Mutants of a nanobody designed against a phage tail assembly protein

The starting design is a 123-residue nanobody (VHH) with no reliably predicted position on its target, a phage tail assembly protein from Aliarcobacter butzleri. All structures here are computed, and every effect on binding is judged from those models rather than measured.

Target sequence: MNTTGSEKVKAYIGDMELEFETPLNVGGKEISKITLREPTVEDLEAVEHMESKLRQTYTIIANIGGFTVDEVRKFPSQVFMRLQEKVSPFLF

Starting nanobody: EVQLVESGGGLVQPGRSLTLSCAASGFTFSFSAMGWYRQAPGKQRELVAAISSDIANYADSVKGRFTISRDNAKNSIYLQMNSLRPEDTALYYCAKLFSAGGSGLPSYIPLYWGQGTQVTVSS

Folding the sequences together gives this model.
């Protein structure tokens, strides 16, 4: 009989990626892929004081993707929505 | 622990070049925004250059003369300073940045600092 009452999980999910068929222009530079590192509790803490969920989300995406907030705020909506979907399991 | 160690400062003549280095540890470097700040005597610390994964930004006073770069394999950023002027004399700091912005926030909030490396431009 297997032991019950404990939970086994992966400690790390790893990086998340979104690839583009047509390059995304970010600050005048063309990119074909966005890579986001797995967020940490420190990332969540850094945005917890912000008043809107949208702002918390795009600020986290900026910091885990290596972008400025201003760059992320100019992403096409559908790109942002796909990134949000990937990060949502790590957010409250 | 986050550690940032600057090097490469020195005394140089006007018009000459200098390269600063900053070795970083204690965080996932390749995703972090990083920057160089400087503080001249009697002045506030000011952003000189910042780099996200792809995009560099510069203070107006150094555009065209300074270039920030990063080497993710060495967990390092660099500042190539060309055509140095006496007003570039300052203590130069490496910083790990939090990307902010919008609604009255600055574009970057420095979270961690190195100890600084002195650059003196004098005849």
């Amino acid at each position: 009989m297997n032991t019950t009452g404990s939970e086994k999980v992966k400690a790390y999910i790893g990086d998340m990626e979104l690839e583009f068929e047509t390059p995304l222009n970010v600050g005048g530079k063309e990119i074909s892929k966005i890579t986001l590192r797995e967020p940490t509790v420190e990332d969540l803490e850094a945005v917890e004081h912000m008043e809107s969920k949208l702002r918390q989300t795009y600020t986290i995406i900026a910091n885990i993707g290596g972008f400025t907030v201003d760059e992320v705020r100019k992403f096409p909506s559908q790109v942002f929505m796909r990134l949000q979907e990937k990060v949502s399991p790590f957010l409250f | 622990e986050v550690q940032l160690v600057e090097s490469g400062g020195g005394l140089v003549q006007p018009g000459r070049s200098l390269t600063l280095s900053c070795a970083a540890s204690g965080f996932t470097f390749s995703f972090s925004a990083m920057g160089w700040y400087r503080q001249a005597p009697g002045k506030q610390r000011e952003l000189v250059a910042a780099i996200s994964s792809d995009i560099a930004n510069y203070a107006d006073s150094v555009k065209g003369r300074f270039t920030i770069s990063r080497d993710n394999a060495k967990n390092s950023i660099y500042l190539q300073m060309n055509s140095l002027r006496p007003e570039d004399t300052a203590l130069y700091y490496c910083a790990k940045l939090f990307s902010a912005g919008g609604s009255g926030l600055p574009s970057y909030i420095p979270l961690y600092w190195g100890q600084g490396t002195q650059v003196t431009v004098s005849s």

Residues are numbered sequentially along each chain, not by an antibody scheme.

The mutation F31I, in CDR1, gives a predicted loss against the starting design. A branched aliphatic side chain replaces an aromatic ring, but neither version docks convincingly, so contacts cannot explain the difference. Phe31 stays.

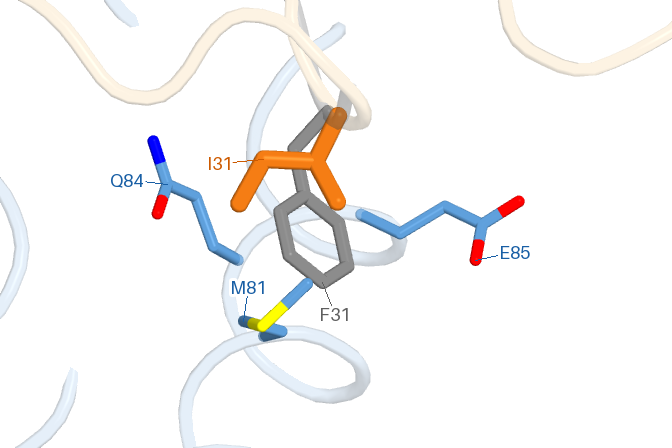
F31I near target Met81, Gln84 and Glu85, with the old binder laid onto the new pose, the old side chain in gray, the new one in orange and target residues in blue. Only one of the repeated predictions is pictured each time, with dashes for its possible hydrogen bonds; the text counts only contacts that most of the models share.

S99A, in CDR3, also comes out as a predicted loss and is dropped. It removes a hydroxyl group, but with the nanobody's placement still uncertain, no lost partner can be identified.

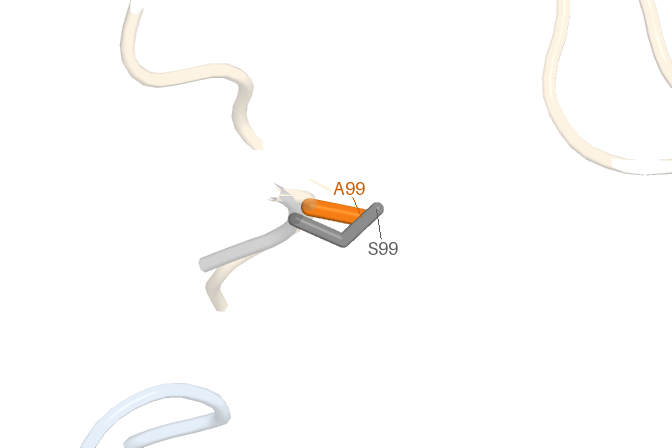
S99A, with the old binder laid onto the new pose and no target residue near enough to draw.

With L97F, near the start of CDR3, the result is a predicted loss. The bulkier ring leaves the binding mode unresolved and the cause unknown, and Leu97 is retained.

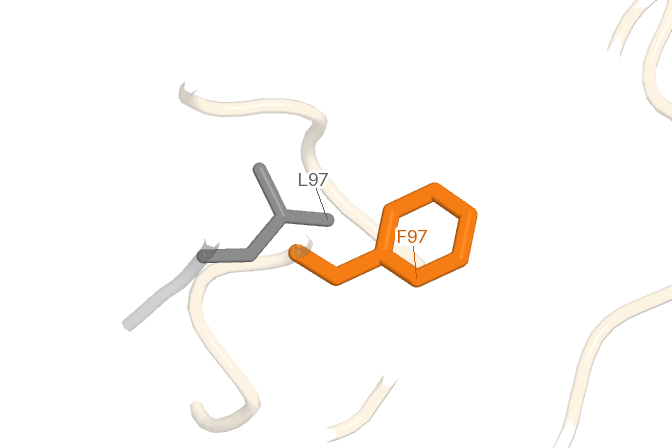
L97F, with no target residue near enough to draw.

Y108V, further along CDR3, brings a predicted loss as well. A large aromatic side chain becomes a small branched one, again without a trustworthy complex to interpret. The starting nanobody remains the best design so far.

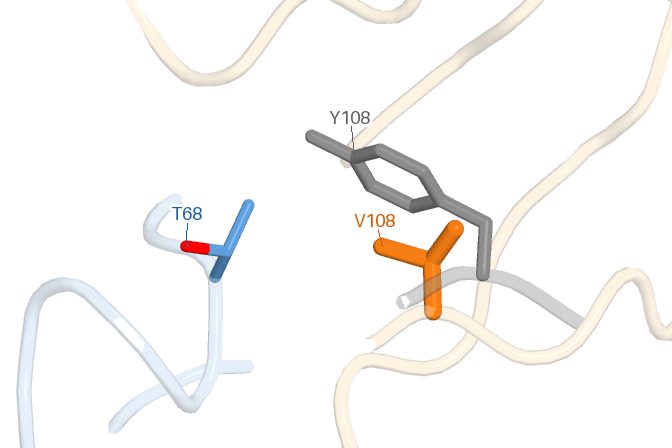
Y108V beside target Thr68.

The CDR1 mutation A33I gives a large predicted gain. The nanobody now takes a defined position, with its Ile33 resting against Gly66 in a target loop. Glycine has no side chain and leaves its backbone exposed, so isoleucine plausibly covers a surface that the methyl group of alanine cannot reach. This mutant becomes the best design so far.

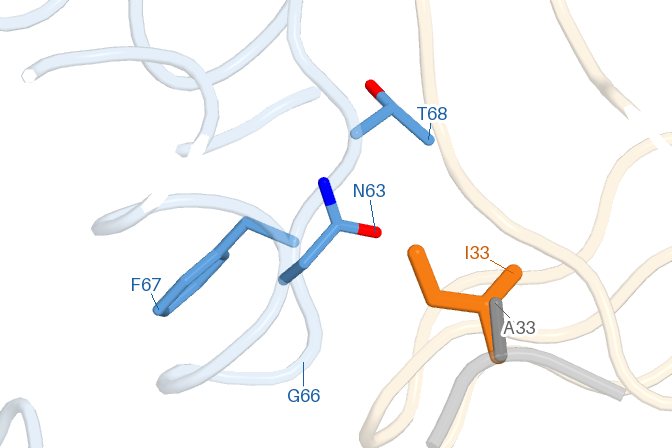
A33I with target Asn63, Gly66, Phe67 and Thr68.

Adding D54T, in CDR2, produces a predicted gain. Asp54 meets target Lys29 through a salt bridge, a backbone hydrogen bond and packing. Thr54 instead lies against target Val26, Lys29 and Phe67 and hydrogen-bonds to target Glu71. Elsewhere, binder Ser52 gains a hydrogen bond to Glu71, and binder Leu105 reaches target Arg55. A neutral residue probably suits this partly hydrophobic site beside a glutamate better than an acid does, even at the price of a salt bridge. The mutation is carried forward.

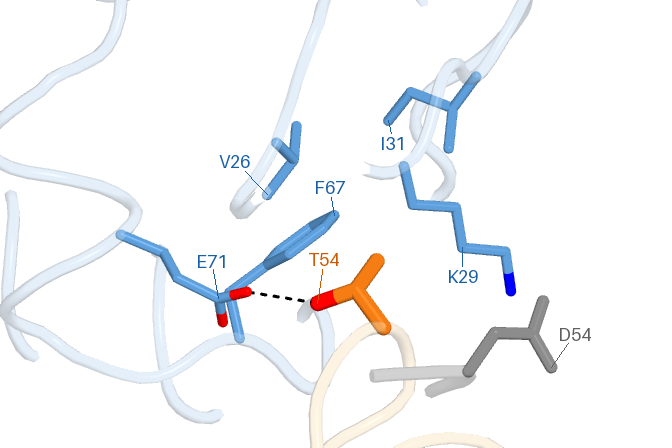
D54T among target Val26, Lys29, Phe67 and Glu71.

At the neighboring position, S53D causes a large predicted loss. Ser53 holds target Gly66 by a hydrogen bond between the backbones, another from its hydroxyl, and close packing. Asp53 keeps only the backbone bond, and binder Phe31 loses its own backbone bond to Gly66. A carboxylate cannot donate a hydrogen bond as a hydroxyl can, and its bulk and charge may disturb the close fit of the loops. Ser53 is kept.

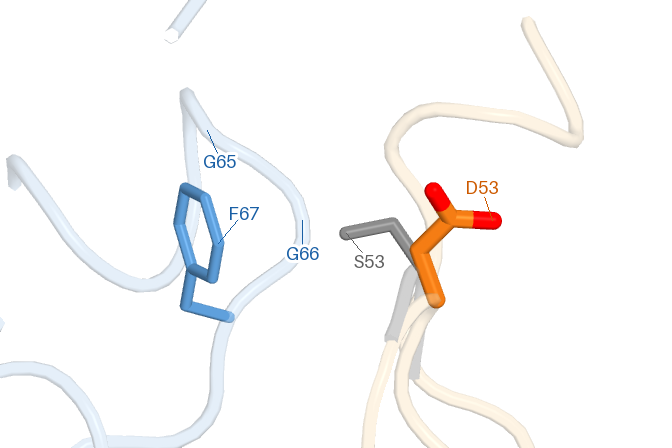
S53D beside target Gly65, Gly66 and Phe67.

The CDR3 mutant S103D is predicted to be about level with the best design so far. Ser103 only grazes target Arg55, whereas Asp103 forms a salt bridge with it. The cost of drawing both charges out of water may cancel their attraction. The mutation is not adopted.

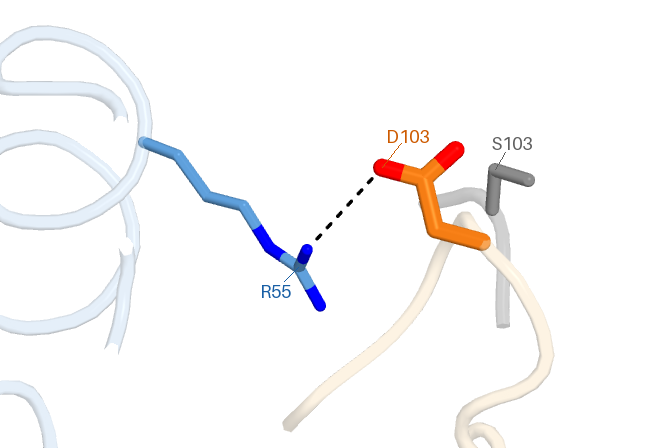
S103D with target Arg55.

F31I, now made alongside Ile33 and Thr54, leaves the prediction essentially unchanged. Phe31 spreads over target Thr35, Leu36, Arg37 and Gly65. Ile31 covers only Arg37 and Gly65 but preserves the backbone hydrogen bond to Gly66, which suggests that the ring's extra reach adds little in this pose. The best design so far keeps Phe31.

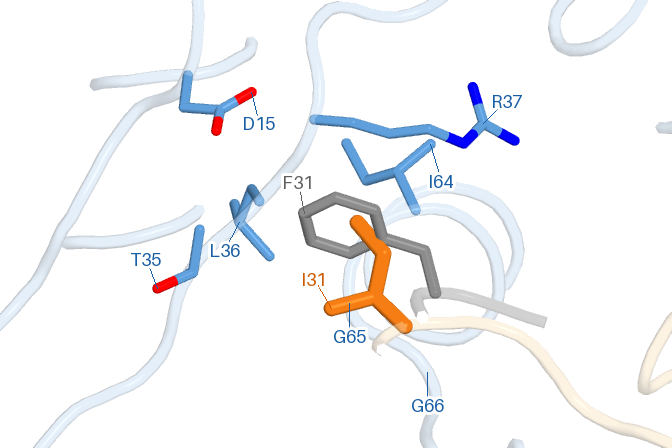
F31I near target Thr35, Leu36, Arg37, Gly65 and Gly66.

G101D, in CDR3, yields neither a predicted gain nor a loss. The backbone hydrogen bond from Gly101 to target Arg55 gives way to a salt bridge with that arginine and a hydrogen bond to target Tyr58, while binder Leu105 loses touch with Arg55. The new interactions appear only to offset the old ones, and Gly101 stays.

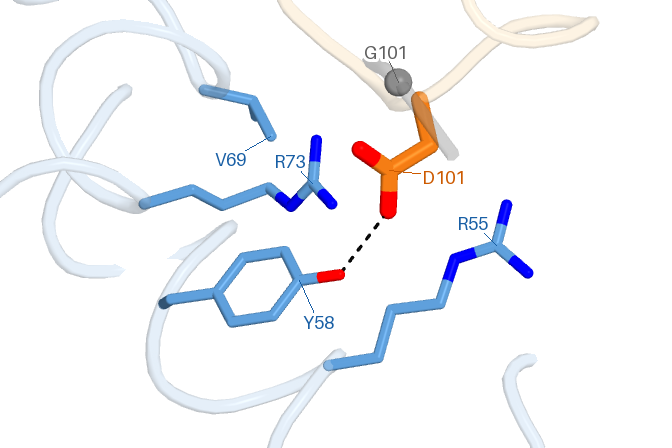
G101D with target Arg55, Tyr58, Val69 and Arg73.

Together, F31I in CDR1 and T54G and I55V in CDR2 give a predicted gain. Ile31 keeps the backbone bond to target Gly66, though its packing narrows to Arg37. Gly54 gives up threonine's packing and its bond to target Glu71, and bonds to target Lys29 through its backbone. Val55 still rests on target Gly27, and makes a backbone hydrogen bond to Glu71 where Ile55 simply leans on it.

The surrounding contacts shift too. Binder Ile33 and Ser53 now touch target Phe67, Ser53 adds a hydrogen bond to the target's Gly65 backbone but no longer packs against Gly66, and binder Leu105 leaves target Arg55. Smaller side chains may let CDR2 settle more snugly on the target loop. F31I alone is neutral in the same background, which points toward the CDR2 changes, but no single mutation can be credited. All three enter the best design so far.

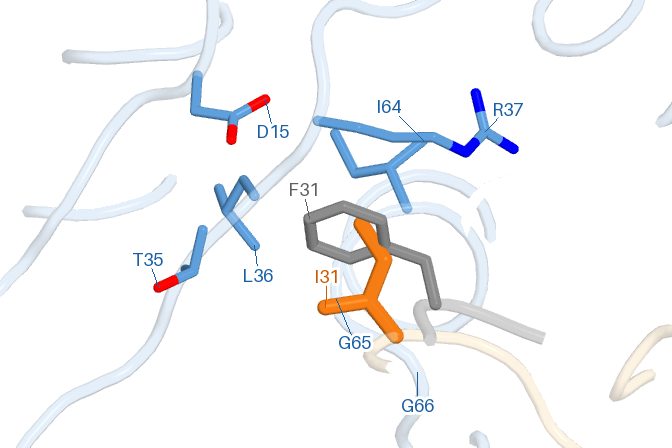
F31I in the triple mutant, near target Thr35, Leu36, Arg37, Gly65 and Gly66.

I33S leads to a large predicted loss and is discarded. Ile33 lies across target Gly66 and Phe67, and with serine in its place the nanobody can no longer be reliably placed. Alanine likewise gives no settled complex, so this position seems to need a sizable hydrophobic side chain.

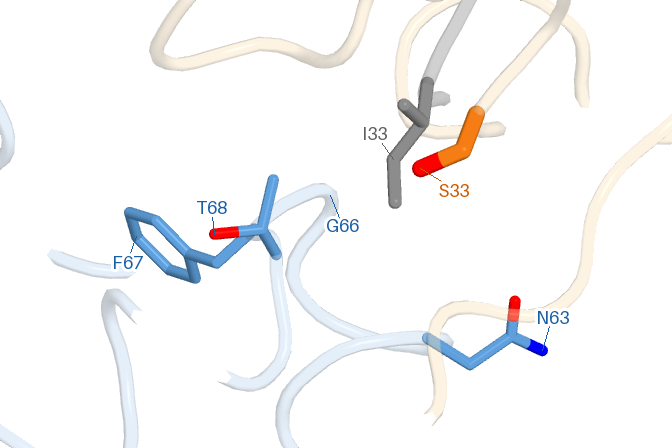
I33S with target Asn63, Gly66, Phe67 and Thr68.

For S99Y, in CDR3, the predicted loss is large. Ser99 sits against target Thr68, bonding through its backbone to target Asn63 and through its hydroxyl to the backbone of target Val69. The tyrosine mutant has no dependable binding mode, perhaps because the ring cannot fit so near the target's main chain and carries its hydroxyl too far out. Ser99 remains.

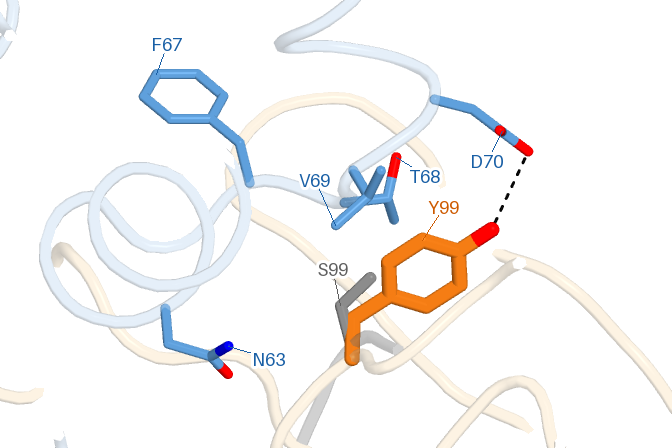
S99Y near target Asn63, Thr68 and Val69.

Combining V55Y in CDR2 with F98Y and Y108I in CDR3 results in a large predicted loss. Tyr55 keeps valine's contacts and adds packing against target Val26 and Glu71. Phe98 lies against target Ala46, Thr59 and Asn63, all in helices, whereas Tyr98 retains only Asn63. Ile108 just brushes target Thr68, on which Tyr108 rests. Binder Ile33 picks up Thr68, but binder Ser52 leaves target Phe67 and Gly54 loses its bond to target Lys29. Poorer CDR3 packing and a displaced CDR2 could both contribute, though their shares cannot be separated. None of the three is kept.

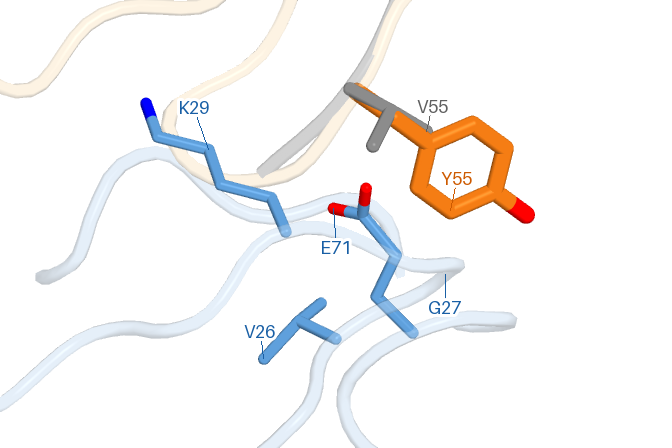
V55Y with target Val26, Gly27, Lys29 and Glu71.

A mutant carrying I33S, V55G and A100W, one in each CDR, shows a large predicted loss and is set aside. Before the change, Ile33 covers target Gly66 and Phe67, Val55 meets Gly27 and Glu71, and Ala100 scarcely reaches Val69. Afterward the placement is too uncertain to assign contacts. I33S alone has a similar effect, so little can be concluded about the other two mutations.

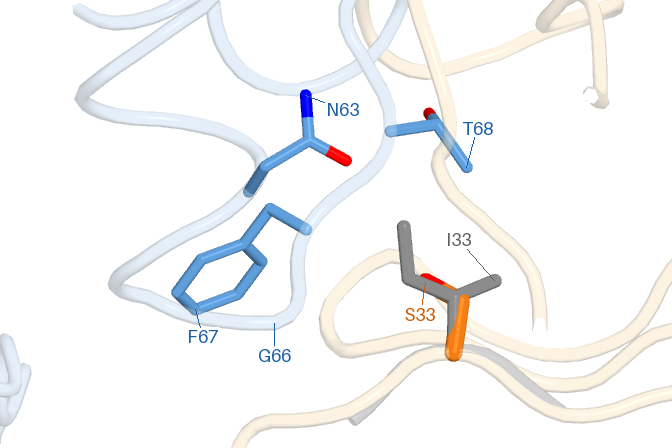
I33S near target Asn63, Gly66, Phe67 and Thr68, with the mutant laid onto the earlier design's pose.

I31M, S53D and G54D jointly bring a large predicted loss and are not retained. No credible complex remains in which to follow the contacts of Ile31 with target Arg37, Ser53 with the Gly66 loop, or Gly54 with Lys29. S53D is a likely contributor, given its effect alone, and two adjacent acids may be repelled by target Glu71. The effect of methionine is unknown.

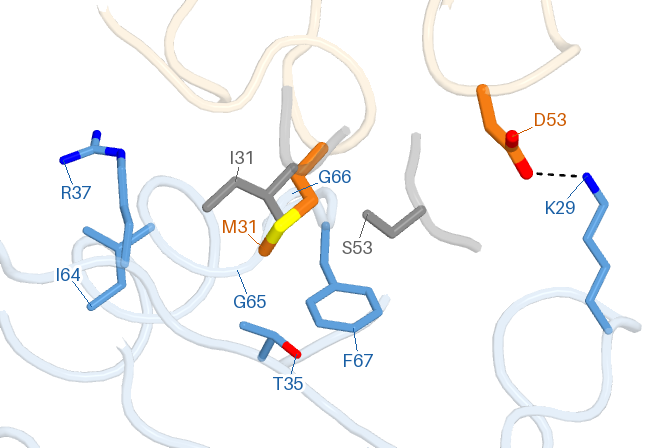
I31M and S53D near target Lys29, Arg37, Gly65, Gly66 and Phe67.

G54A makes no appreciable difference to the prediction. Alanine exchanges glycine's backbone bond to target Lys29 for packing against Val26 and Phe67. Binder Ile31 gains contact with target Gly65, while binder Ser52 loses its contact with Phe67 and Val55 its bond to Glu71. The exchanges seem to balance, and Gly54 stays.

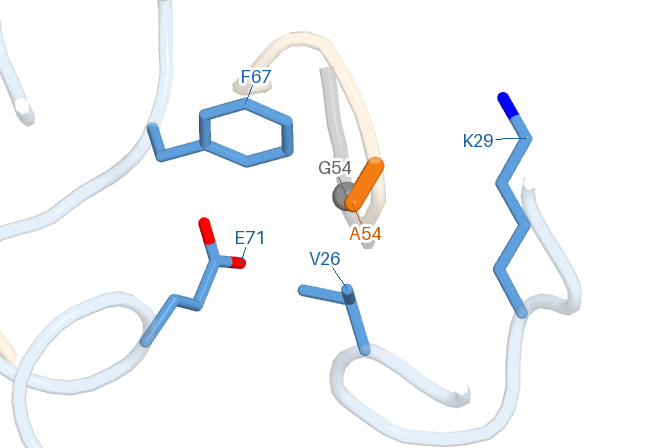
G54A among target Val26, Lys29, Phe67 and Glu71.

The best design overall carries F31I, A33I, D54G and I55V relative to the start. It represents a large predicted gain, and its interface is modelled with moderate confidence.

Final nanobody: EVQLVESGGGLVQPGRSLTLSCAASGFTFSISIMGWYRQAPGKQRELVAAISSGVANYADSVKGRFTISRDNAKNSIYLQMNSLRPEDTALYYCAKLFSAGGSGLPSYIPLYWGQGTQVTVSS

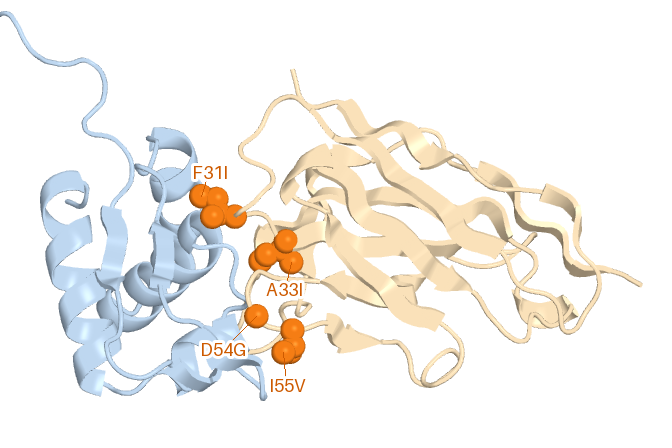
The whole final complex, with the target in pale blue, the binder in pale orange and side chains that differ from the start as orange spheres.

The predictions favor a binder that fits closely around the target stretch from Gly65 to Glu71, pairing hydrophobic contact with hydrogen bonds to exposed backbone. The clearest preferences are for a substantial hydrophobic side chain, isoleucine, at binder position 33, and for the small hydroxyl-bearing serine at 53 and 99. Position 54 does best small and uncharged, with glycine and alanine about equal. In the docked design, position 31 bonds through its backbone and accepts phenylalanine or isoleucine. Binder Ser52, Val55, Phe98 and Tyr108 complete the interface, although none is varied alone in that pose.

The predictions give no reward for salt bridges from CDR3 to target Arg55. They disfavor shrinking binder position 33, placing aspartate at 53 or 54, and putting a bulky ring at 99.